# Side-chain changes in a minibinder against ADP-sugar pyrophosphatase

A lysine stands out among the largely hydrophobic strand residues of this site on ADP-sugar pyrophosphatase. The starting design, a 64-residue minibinder, meets it with both backbone hydrogen bonds and an aromatic ring. All structures and binding effects described here are inferred by computation, not observed.

Target sequence: MAAETSTEVAKTAKQFVLKEEVIVERQWLKLSETTYTDPFGKTRTWETVKRTGNKKGVTADGVAVIAVLQRTLHYDCIVLVKQFRPPINGYCLEFPAGLIEENESAETAALRELKEETGYKGEVIECTPALCLDPGMSNSTTHIVSVVINGDEAENTRPKQNLDDGGT

Starting binder sequence: MSKKEIKEKIGAIYKAVSGLVPVENPDDVDKDPNRQKLREELAQYDLKLEPSEDGKIFVVIFLN

This is the structural model for those sequences.
């Protein structure tokens, strides 16, 4: 019988989470200590942020919308929004985005968020699987949803929410 | 424009926006160094950034 441990040191082990212990929970977010295994089988900890609560029937936390505005005799353009972000204390230019509601599809959420934030009505072309946003810190996920906006439709010509392409 | 070309330009927009330091002064958009840097990065891909009249919505125009 071979010696039980002499050659097994330094093998790479499969990694996984063992447990999660909530440190603090607030209305929107919770901070946890996640215990996991490293490649050598040793237990380690990681500080993890997750959203508080448990939405049913969603495929990701949110959506981000890549909306292409197409109008006759105009260059195509991508719609962005300006959003104040308190964690940065500043304004960011972002794709239209928002959280998926309970029992709402990613496609429906994308069209809803686009309409709410820009006033445009679009149609979904493509939706990615759920993607990680910042997995080194949080478990936040999003779909990237490609949308086309027919800018020649009457409902997409509202003055207050027109995308500025040089004075249309 | 082909689906491949659209994806390449979207990727360029994503990289440029994701690397952007926050815009601090919306009343003077042309003097904000971060906005100017974004415009320069987008221009390398034949993309033009334009704001709406109220500055809440922006478009990135494909110049090709």
């Amino acid at each position: 019988m071979a010696a039980e441990t002499s050659t097994e040191v330094a093998k790479t082990a499969k990694q996984f989470v063992l447990k999660e212990e909530v440190i603090v929970e607030r209305q929107w977010l919770k901070l946890s200590e996640t215990t996991y295994t490293d490649p050598f089988g040793k237990t380690r900890t990681w500080e993890t942020v997750k959203r508080t609560g448990n939405k049913k029937g969603v495929t990701a936390d949110g959506v981000a919308v890549i909306a292409v505005l197409q109008r006759t005799l105009h260059y195509d353009c991508i719609v962005l929004v300006k959003q104040f972000r308190p964690p940065i204390n500043g304004y960011c230019l972002e794709f239209p985005a928002g959280l998926i509601e309970e029992n709402e599809s990613a496609e429906t959420a994308a069209l809803r968020e686009l309409k709410e934030e820009t006033g445009y009505k679009g149609e979904v072309i493509e939706c990615t699987p759920a993607l990680c946003l910042d997995p080194g810190m949080s478990n936040s996920t999003t779909h990237i949803v490609s949308v086309v906006i027919n800018g020649d439709e009457a409902e997409n010509t509202r003055p207050k929410q027109n995308l500025d392409d040089g004075g249309t | 424009m082909s689906k491949k070309e659209i994806k390449e330009k979207i990727g360029a927009i994503y990289k440029a926006v994701s690397g952007l330091v926050p815009v601090e002064n919306p009343d003077d958009v042309d003097k904000d160094p971060n906005r100017q840097k974004l415009r320069e990065e987008l221009a390398q891909y034949d993309l033009k950034l334009e704001p709406s009249e109220d500055g809440k919505i922006f478009v990135v125009i494909f110049l090709n």

The lysine is target K82. The binder's second strand and the loop before it run along the target, with the backbones of binder K56, F58, V60 and F62 bonded to those of target K82, L80, I78 and D76, respectively. The binder's first helix covers target I66, I78 and F95, and the following loop lies against target I88, G90 and Y91. Each trial alters the parent, meaning the best binder so far, and is compared with it.

## Trial 1: K3->A and E50->R

K3->A in the first helix and E50->R in the first strand leave the score about level. Neither original residue has a lasting contact with the target, and the variant cannot be placed reliably enough to interpret the new side chains. The starting design remains the parent.

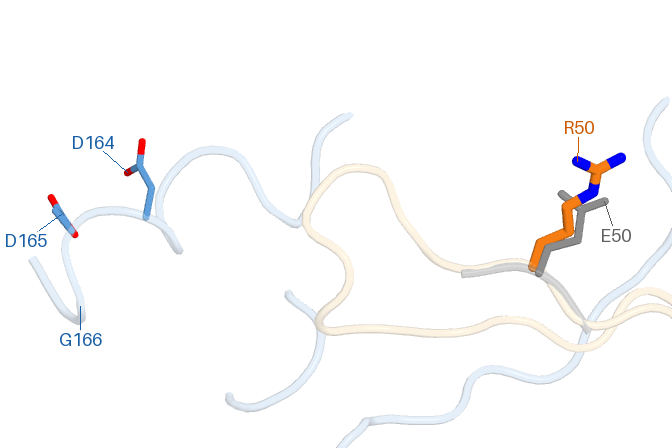
E50->R near target D164, D165 and G166, with the old side chain gray, the new one orange and target residues blue. Only one of the repeated predictions is pictured each time, with dashes for its possible hydrogen bonds; the text goes by what most predictions agree on, which may be fewer bonds.

## Trial 2: V59->Y

V59->Y, in the second strand, is expected to enhance affinity greatly. Valine reaches only target C77. Tyrosine keeps that contact, extends to target L69, V79 and Y120, and forms a hydrogen bond with Y120. Binder P22 also gains contact with target Y91 and C92. The ring probably covers hydrophobic surface that valine is too short to reach, while adding a polar anchor. Y59 is carried forward.

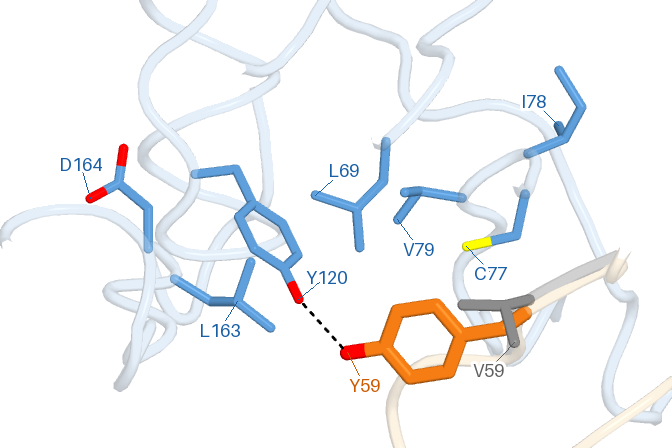
V59->Y with target L69, C77, V79 and Y120.

## Trial 3: I6->R

The predicted effect of I6->R, in the first helix, is positive. Isoleucine has no stable partner here, whereas arginine lies against target D76 and forms a salt bridge with it. Pairing a long, positive side chain with this acidic loop residue apparently outweighs the loss of binder I13's contact with target F95 and binder G55's hydrogen bond to target K82. This variant becomes the parent.

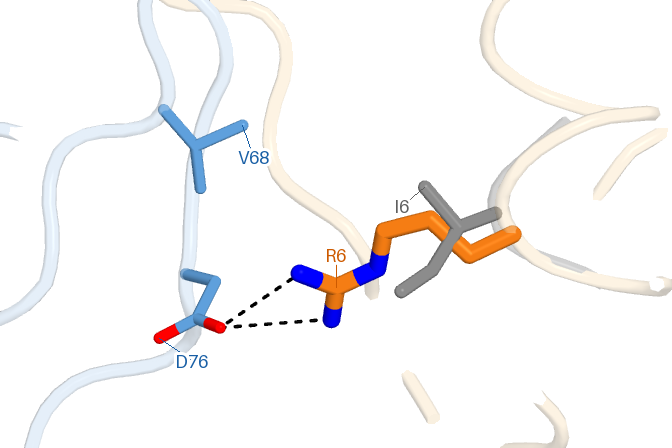
I6->R beside target V68 and D76.

## Trial 4: R6->K and V60->L

Combining R6->K with V60->L in the second strand gives a design that is far inferior by the score. Lysine does not maintain the salt bridge to target D76 in this model. Leucine keeps the backbone bond to target I78 but loses valine's packing against L80, and binder I10 parts from target I78. Either change could be responsible, and neither is kept.

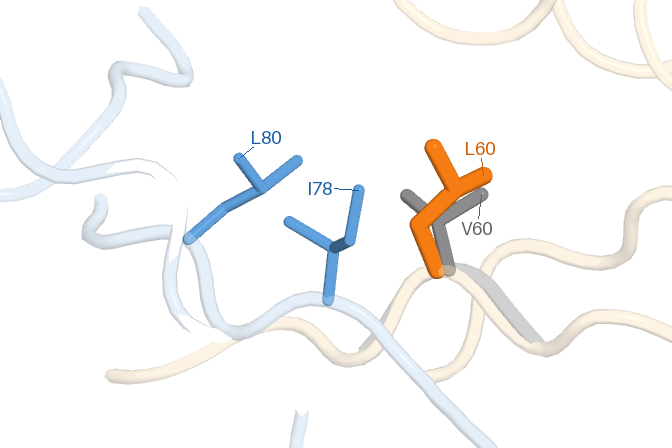
V60->L with target I78 and L80.

## Trial 5: P22->I

P22->I, in the loop after the first helix, is expected to enhance affinity. Proline rests on target I88, G90 and C92. Isoleucine instead meets target K82, Y91 and L93 and forms a backbone hydrogen bond with Y91. Nearby, binder V21 gains target G90, while binder E24 gains contact with Y91 and a backbone hydrogen bond to K82. Removing proline frees a backbone amide and may let the loop settle along the target strand. The change is retained.

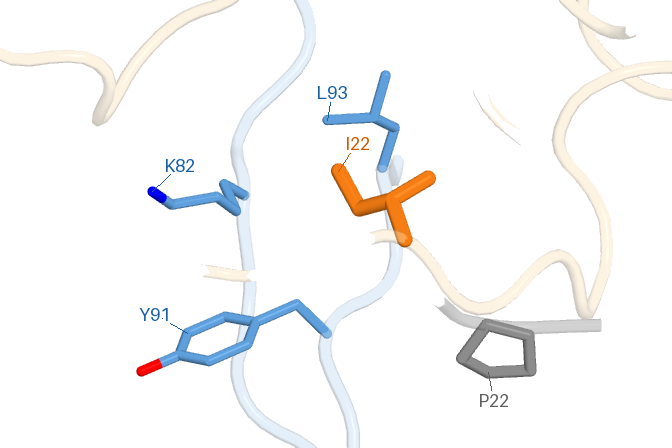
P22->I near target K82, Y91 and L93, with the old binder superimposed on the new pose.

## Trial 6: R6->K, L20->G and V23->I

R6->K together with the loop changes L20->G and V23->I has a positive predicted effect. Lysine keeps the salt bridge to target D76 this time, and position 20 only grazes the target before and after. Where V23 has no persistent contact, I23 takes up the role of I22, meeting target K82, Y91 and L93 and pairing with the Y91 backbone.

The first helix also adjusts: binder I13 gains target F95, Y14 gains target I144, and V17 exchanges target L93 for L80. No change can be credited alone, and all three pass into the new parent.

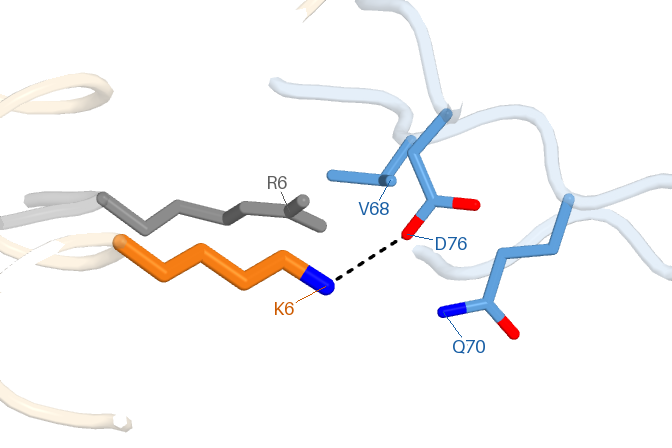
R6->K with target V68, Q70 and D76.

## Trial 7: K6->R and I22->P

K6->R and I22->P together have a neutral predicted effect. Arginine preserves the salt bridge to target D76 and adds packing against it. Binder I22, which now contacts only target I88, gives way to a proline that skims I88, Y91 and C92. Either basic residue seems to serve at position 6, although opposing effects could be cancelling. The parent stands.

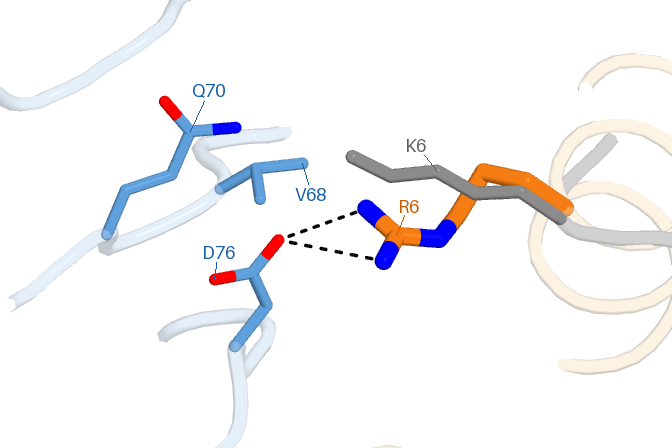
K6->R beside target V68, Q70 and D76.

## Trial 8: V60->M and I61->E

The second-strand changes V60->M and I61->E are expected to reduce affinity sharply. Methionine retains the backbone bond to target I78 but, like leucine earlier, loses L80. Glutamate still touches target C77 but gives up isoleucine's contact with Y75. A poorly fitting longer side chain and a charge on a nonpolar surface are both plausible causes. Both changes are dropped.

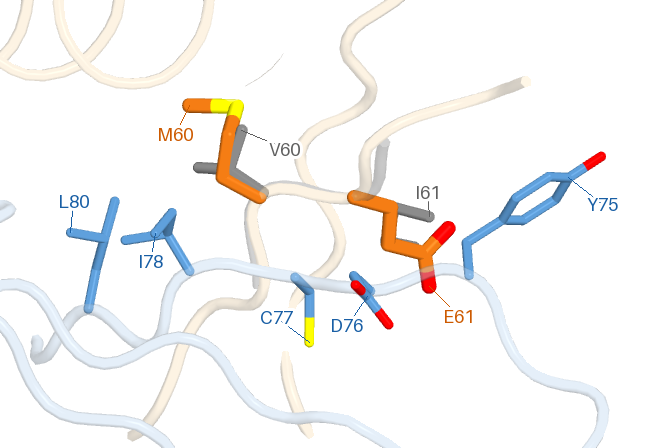
V60->M and I61->E with target Y75, C77, I78 and L80.

## Trial 9: L49->V

With L49->V in the first strand, the design is inferior by the score. Leucine makes marginal contact with target L93, valine makes none that lasts, and binder I23 loses its packing against target K82. Leucine's extra length may support the neighbouring interface more than its light contact suggests. The parent keeps L49.

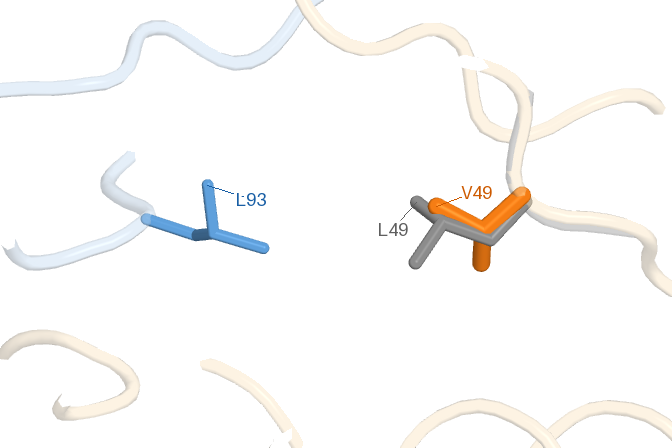
L49->V near target L93.

## Trial 10: G55->Q and F58->Y

G55->Q in the loop before the second strand and F58->Y within that strand leave predicted affinity essentially unchanged. Glutamine preserves the backbone hydrogen bond to target K82. Tyrosine, like phenylalanine, pairs with the backbone of target L80 and lies against K82 and L93. The added polar groups find no new partner, and the changes are not adopted.

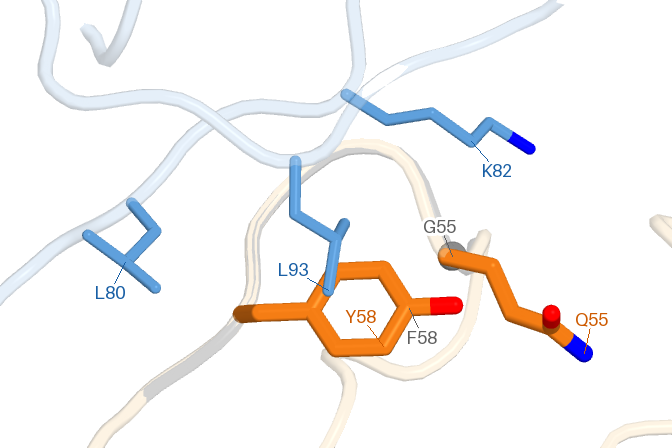
F58->Y and G55->Q with target L80, K82 and L93.

## Trial 11: K6->T, L49->H and I57->S

The predicted effect of K6->T, L49->H and the second-strand change I57->S is strongly negative. Threonine, short and uncharged, loses the salt bridge to target D76, while histidine brushes target L93 much as leucine does. Serine gives up packing against target T118 for faint contacts with V79, L80 and Q161, and the backbone bonds from binder G55 and K56 to target K82 disappear. The cost cannot be divided among the changes, and none is kept.

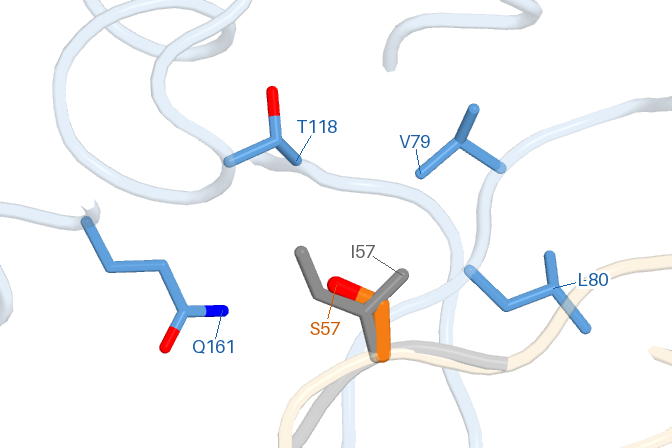
I57->S with target V79, L80, T118 and Q161.

## Trial 12: E41->F

E41->F, in the second helix, is about equal to the parent by the score. Neither residue engages the target, which probably explains why so large a shift in chemistry matters so little. E41 stays.

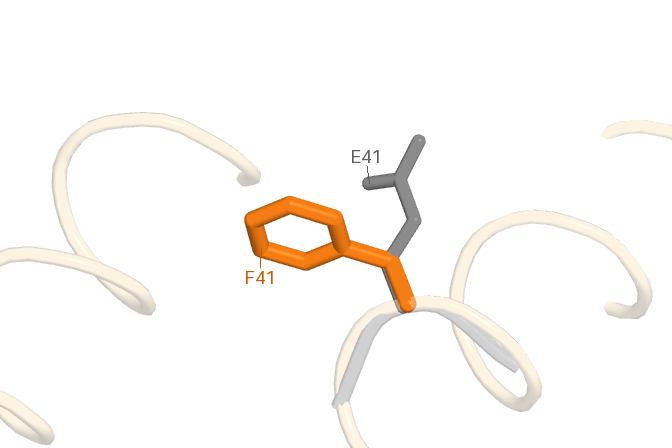
E41->F, with no target residue near enough to be drawn.

## Trial 13: I10->Y and I57->T

I10->Y in the first helix, paired with I57->T, is expected to reduce affinity. Tyrosine keeps target I66 and adds I78. Threonine trades packing against target T118 for a hydrogen bond to Q161, and binder K6 loses its salt bridge to target D76. The new contacts apparently do not repay those lost, and the parent is unchanged.

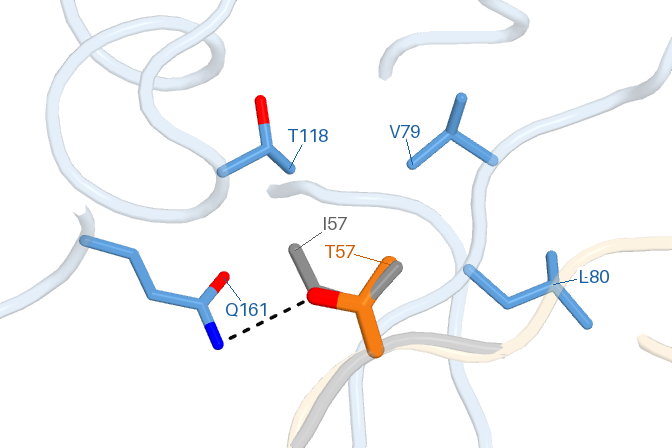
I57->T beside target V79, L80, T118 and Q161.

## Trial 14: I22->P and R35->I

I22->P with R35->I in the second helix is superior by the score. Both positions loosen their direct contact, position 22 with target I88 and position 35 with target L93. Binder L49 now packs against L93, while binder I23 ceases to. These contacts do not readily explain the gain. The neutral result of I22->P alongside K6->R hints at a role for R35->I, but that change is never tested alone. Both are carried forward.

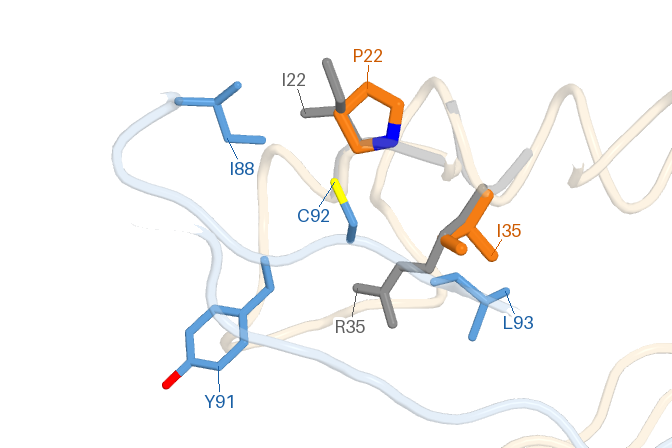
I22->P and R35->I with target I88, Y91, C92 and L93.

## Trial 15: V17->R, F58->W and V60->I

V17->R in the first helix, combined with F58->W and V60->I, has a negative predicted effect. Arginine loses valine's packing against target L80, E94 and F95. Tryptophan keeps the backbone pairing and target L93 but exchanges K82 for L80, while I60 reproduces the contacts of V60.

Along the helix, binder I13 leaves target I78 and F95, K3 replaces K6 as the partner of target D76, and K7 reaches target I66 and S146. A charge on the helix's hydrophobic face may displace it, though the strand changes could also contribute. The variant is set aside.

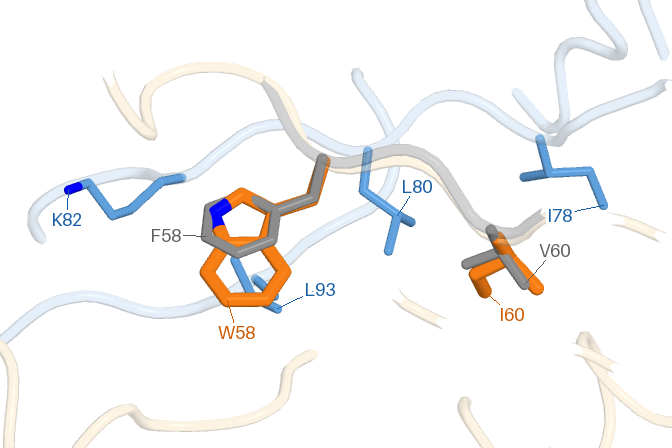
F58->W and V60->I with target I78, L80, K82 and L93.

## Trial 16: Y59->P

Y59->P is expected to reduce affinity. Proline touches only target C77, losing tyrosine's contact with V79 and hydrogen bond to Y120. Packing gained elsewhere on target L93 and C77 does not appear to compensate. As with valine, short reach is a likely cause, and proline is also generally ill suited to a strand. Y59 remains.

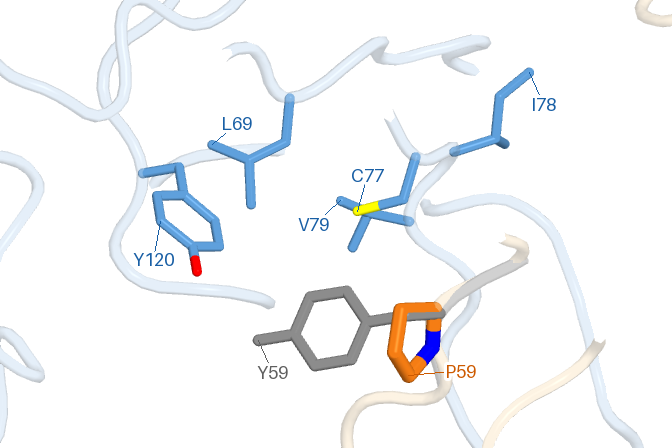
Y59->P with target L69, C77, V79 and Y120.

## Trial 17: I23->E and F58->N

The variant carrying I23->E and F58->N is far inferior by the score. Glutamate keeps the backbone bond to target Y91 and forms a salt bridge with K82, but neither it nor binder P26 packs against Y91. Asparagine touches only target V81, losing the ring's contacts with K82 and L93 and the backbone pairing with L80. The backbone bonds from binder G55 and K56 to target K82 also vanish. New salt bridges, including one from binder E53 to target R71, seem a poor substitute for the lost pairing and packing. Neither change is kept.

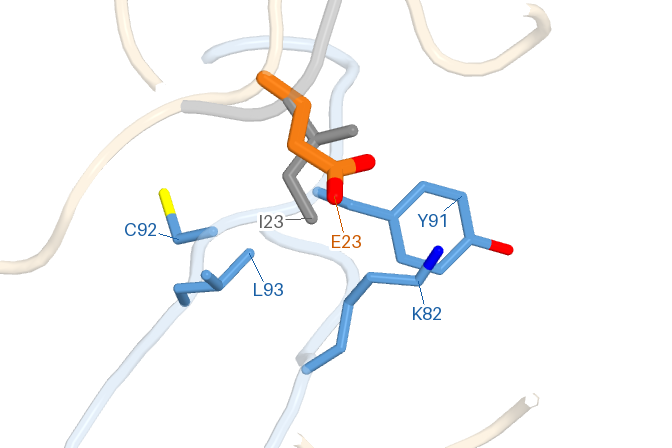
I23->E with target K82, Y91, C92 and L93.

## The final design

The best design overall comes from trial 14. It differs from the start by I6->K, L20->G, V23->I, R35->I and V59->Y. It is far superior to the start by the score, and its interface is predicted with confidence.

Final binder sequence: MSKKEKKEKIGAIYKAVSGGVPIENPDDVDKDPNIQKLREELAQYDLKLEPSEDGKIFYVIFLN

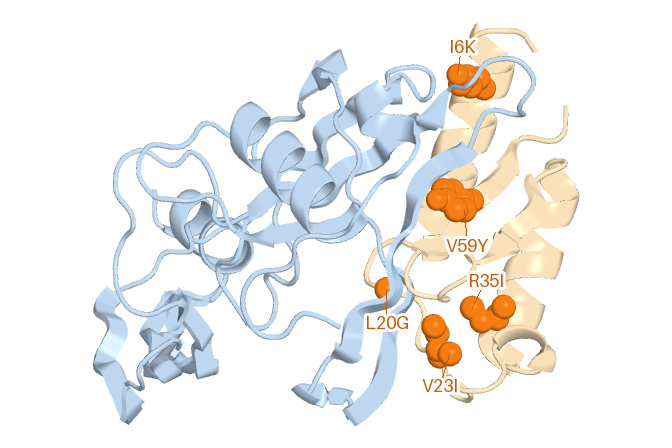
The final complex, with the target pale blue, the binder pale orange and side chains that differ from the start shown as orange spheres.

## What this target wants from a binder

The predictions favor a binder strand that pairs with the target backbone from D76 to K82 and carries mostly hydrophobic side chains. The clearest preference is for tyrosine at binder position 59, reaching target V79 and Y120. Position 58 suits phenylalanine or tyrosine against target K82 and L93. Valine at 60 and isoleucine at 57 and 61 also appear favored, although their replacements are tested only in combination.

Around that strand, the models favor lysine or arginine at binder position 6 for target D76, and a hydrophobic helix face at 10, 13, 14 and 17 over target I66, I78, L80 and F95. They also favor a loop isoleucine, at 22 or 23, that pairs with the backbone of target Y91, and leucine at 49 beside target L93.

The predictions argue against shortening binder residue 49 or 59. With less certainty, they disfavor leucine or methionine at 60, small polar residues at 57 or 58, and charges at 17, 23 or 61. Even beside target K82, they favor backbone hydrogen bonds and nonpolar packing over a salt bridge gained at their expense.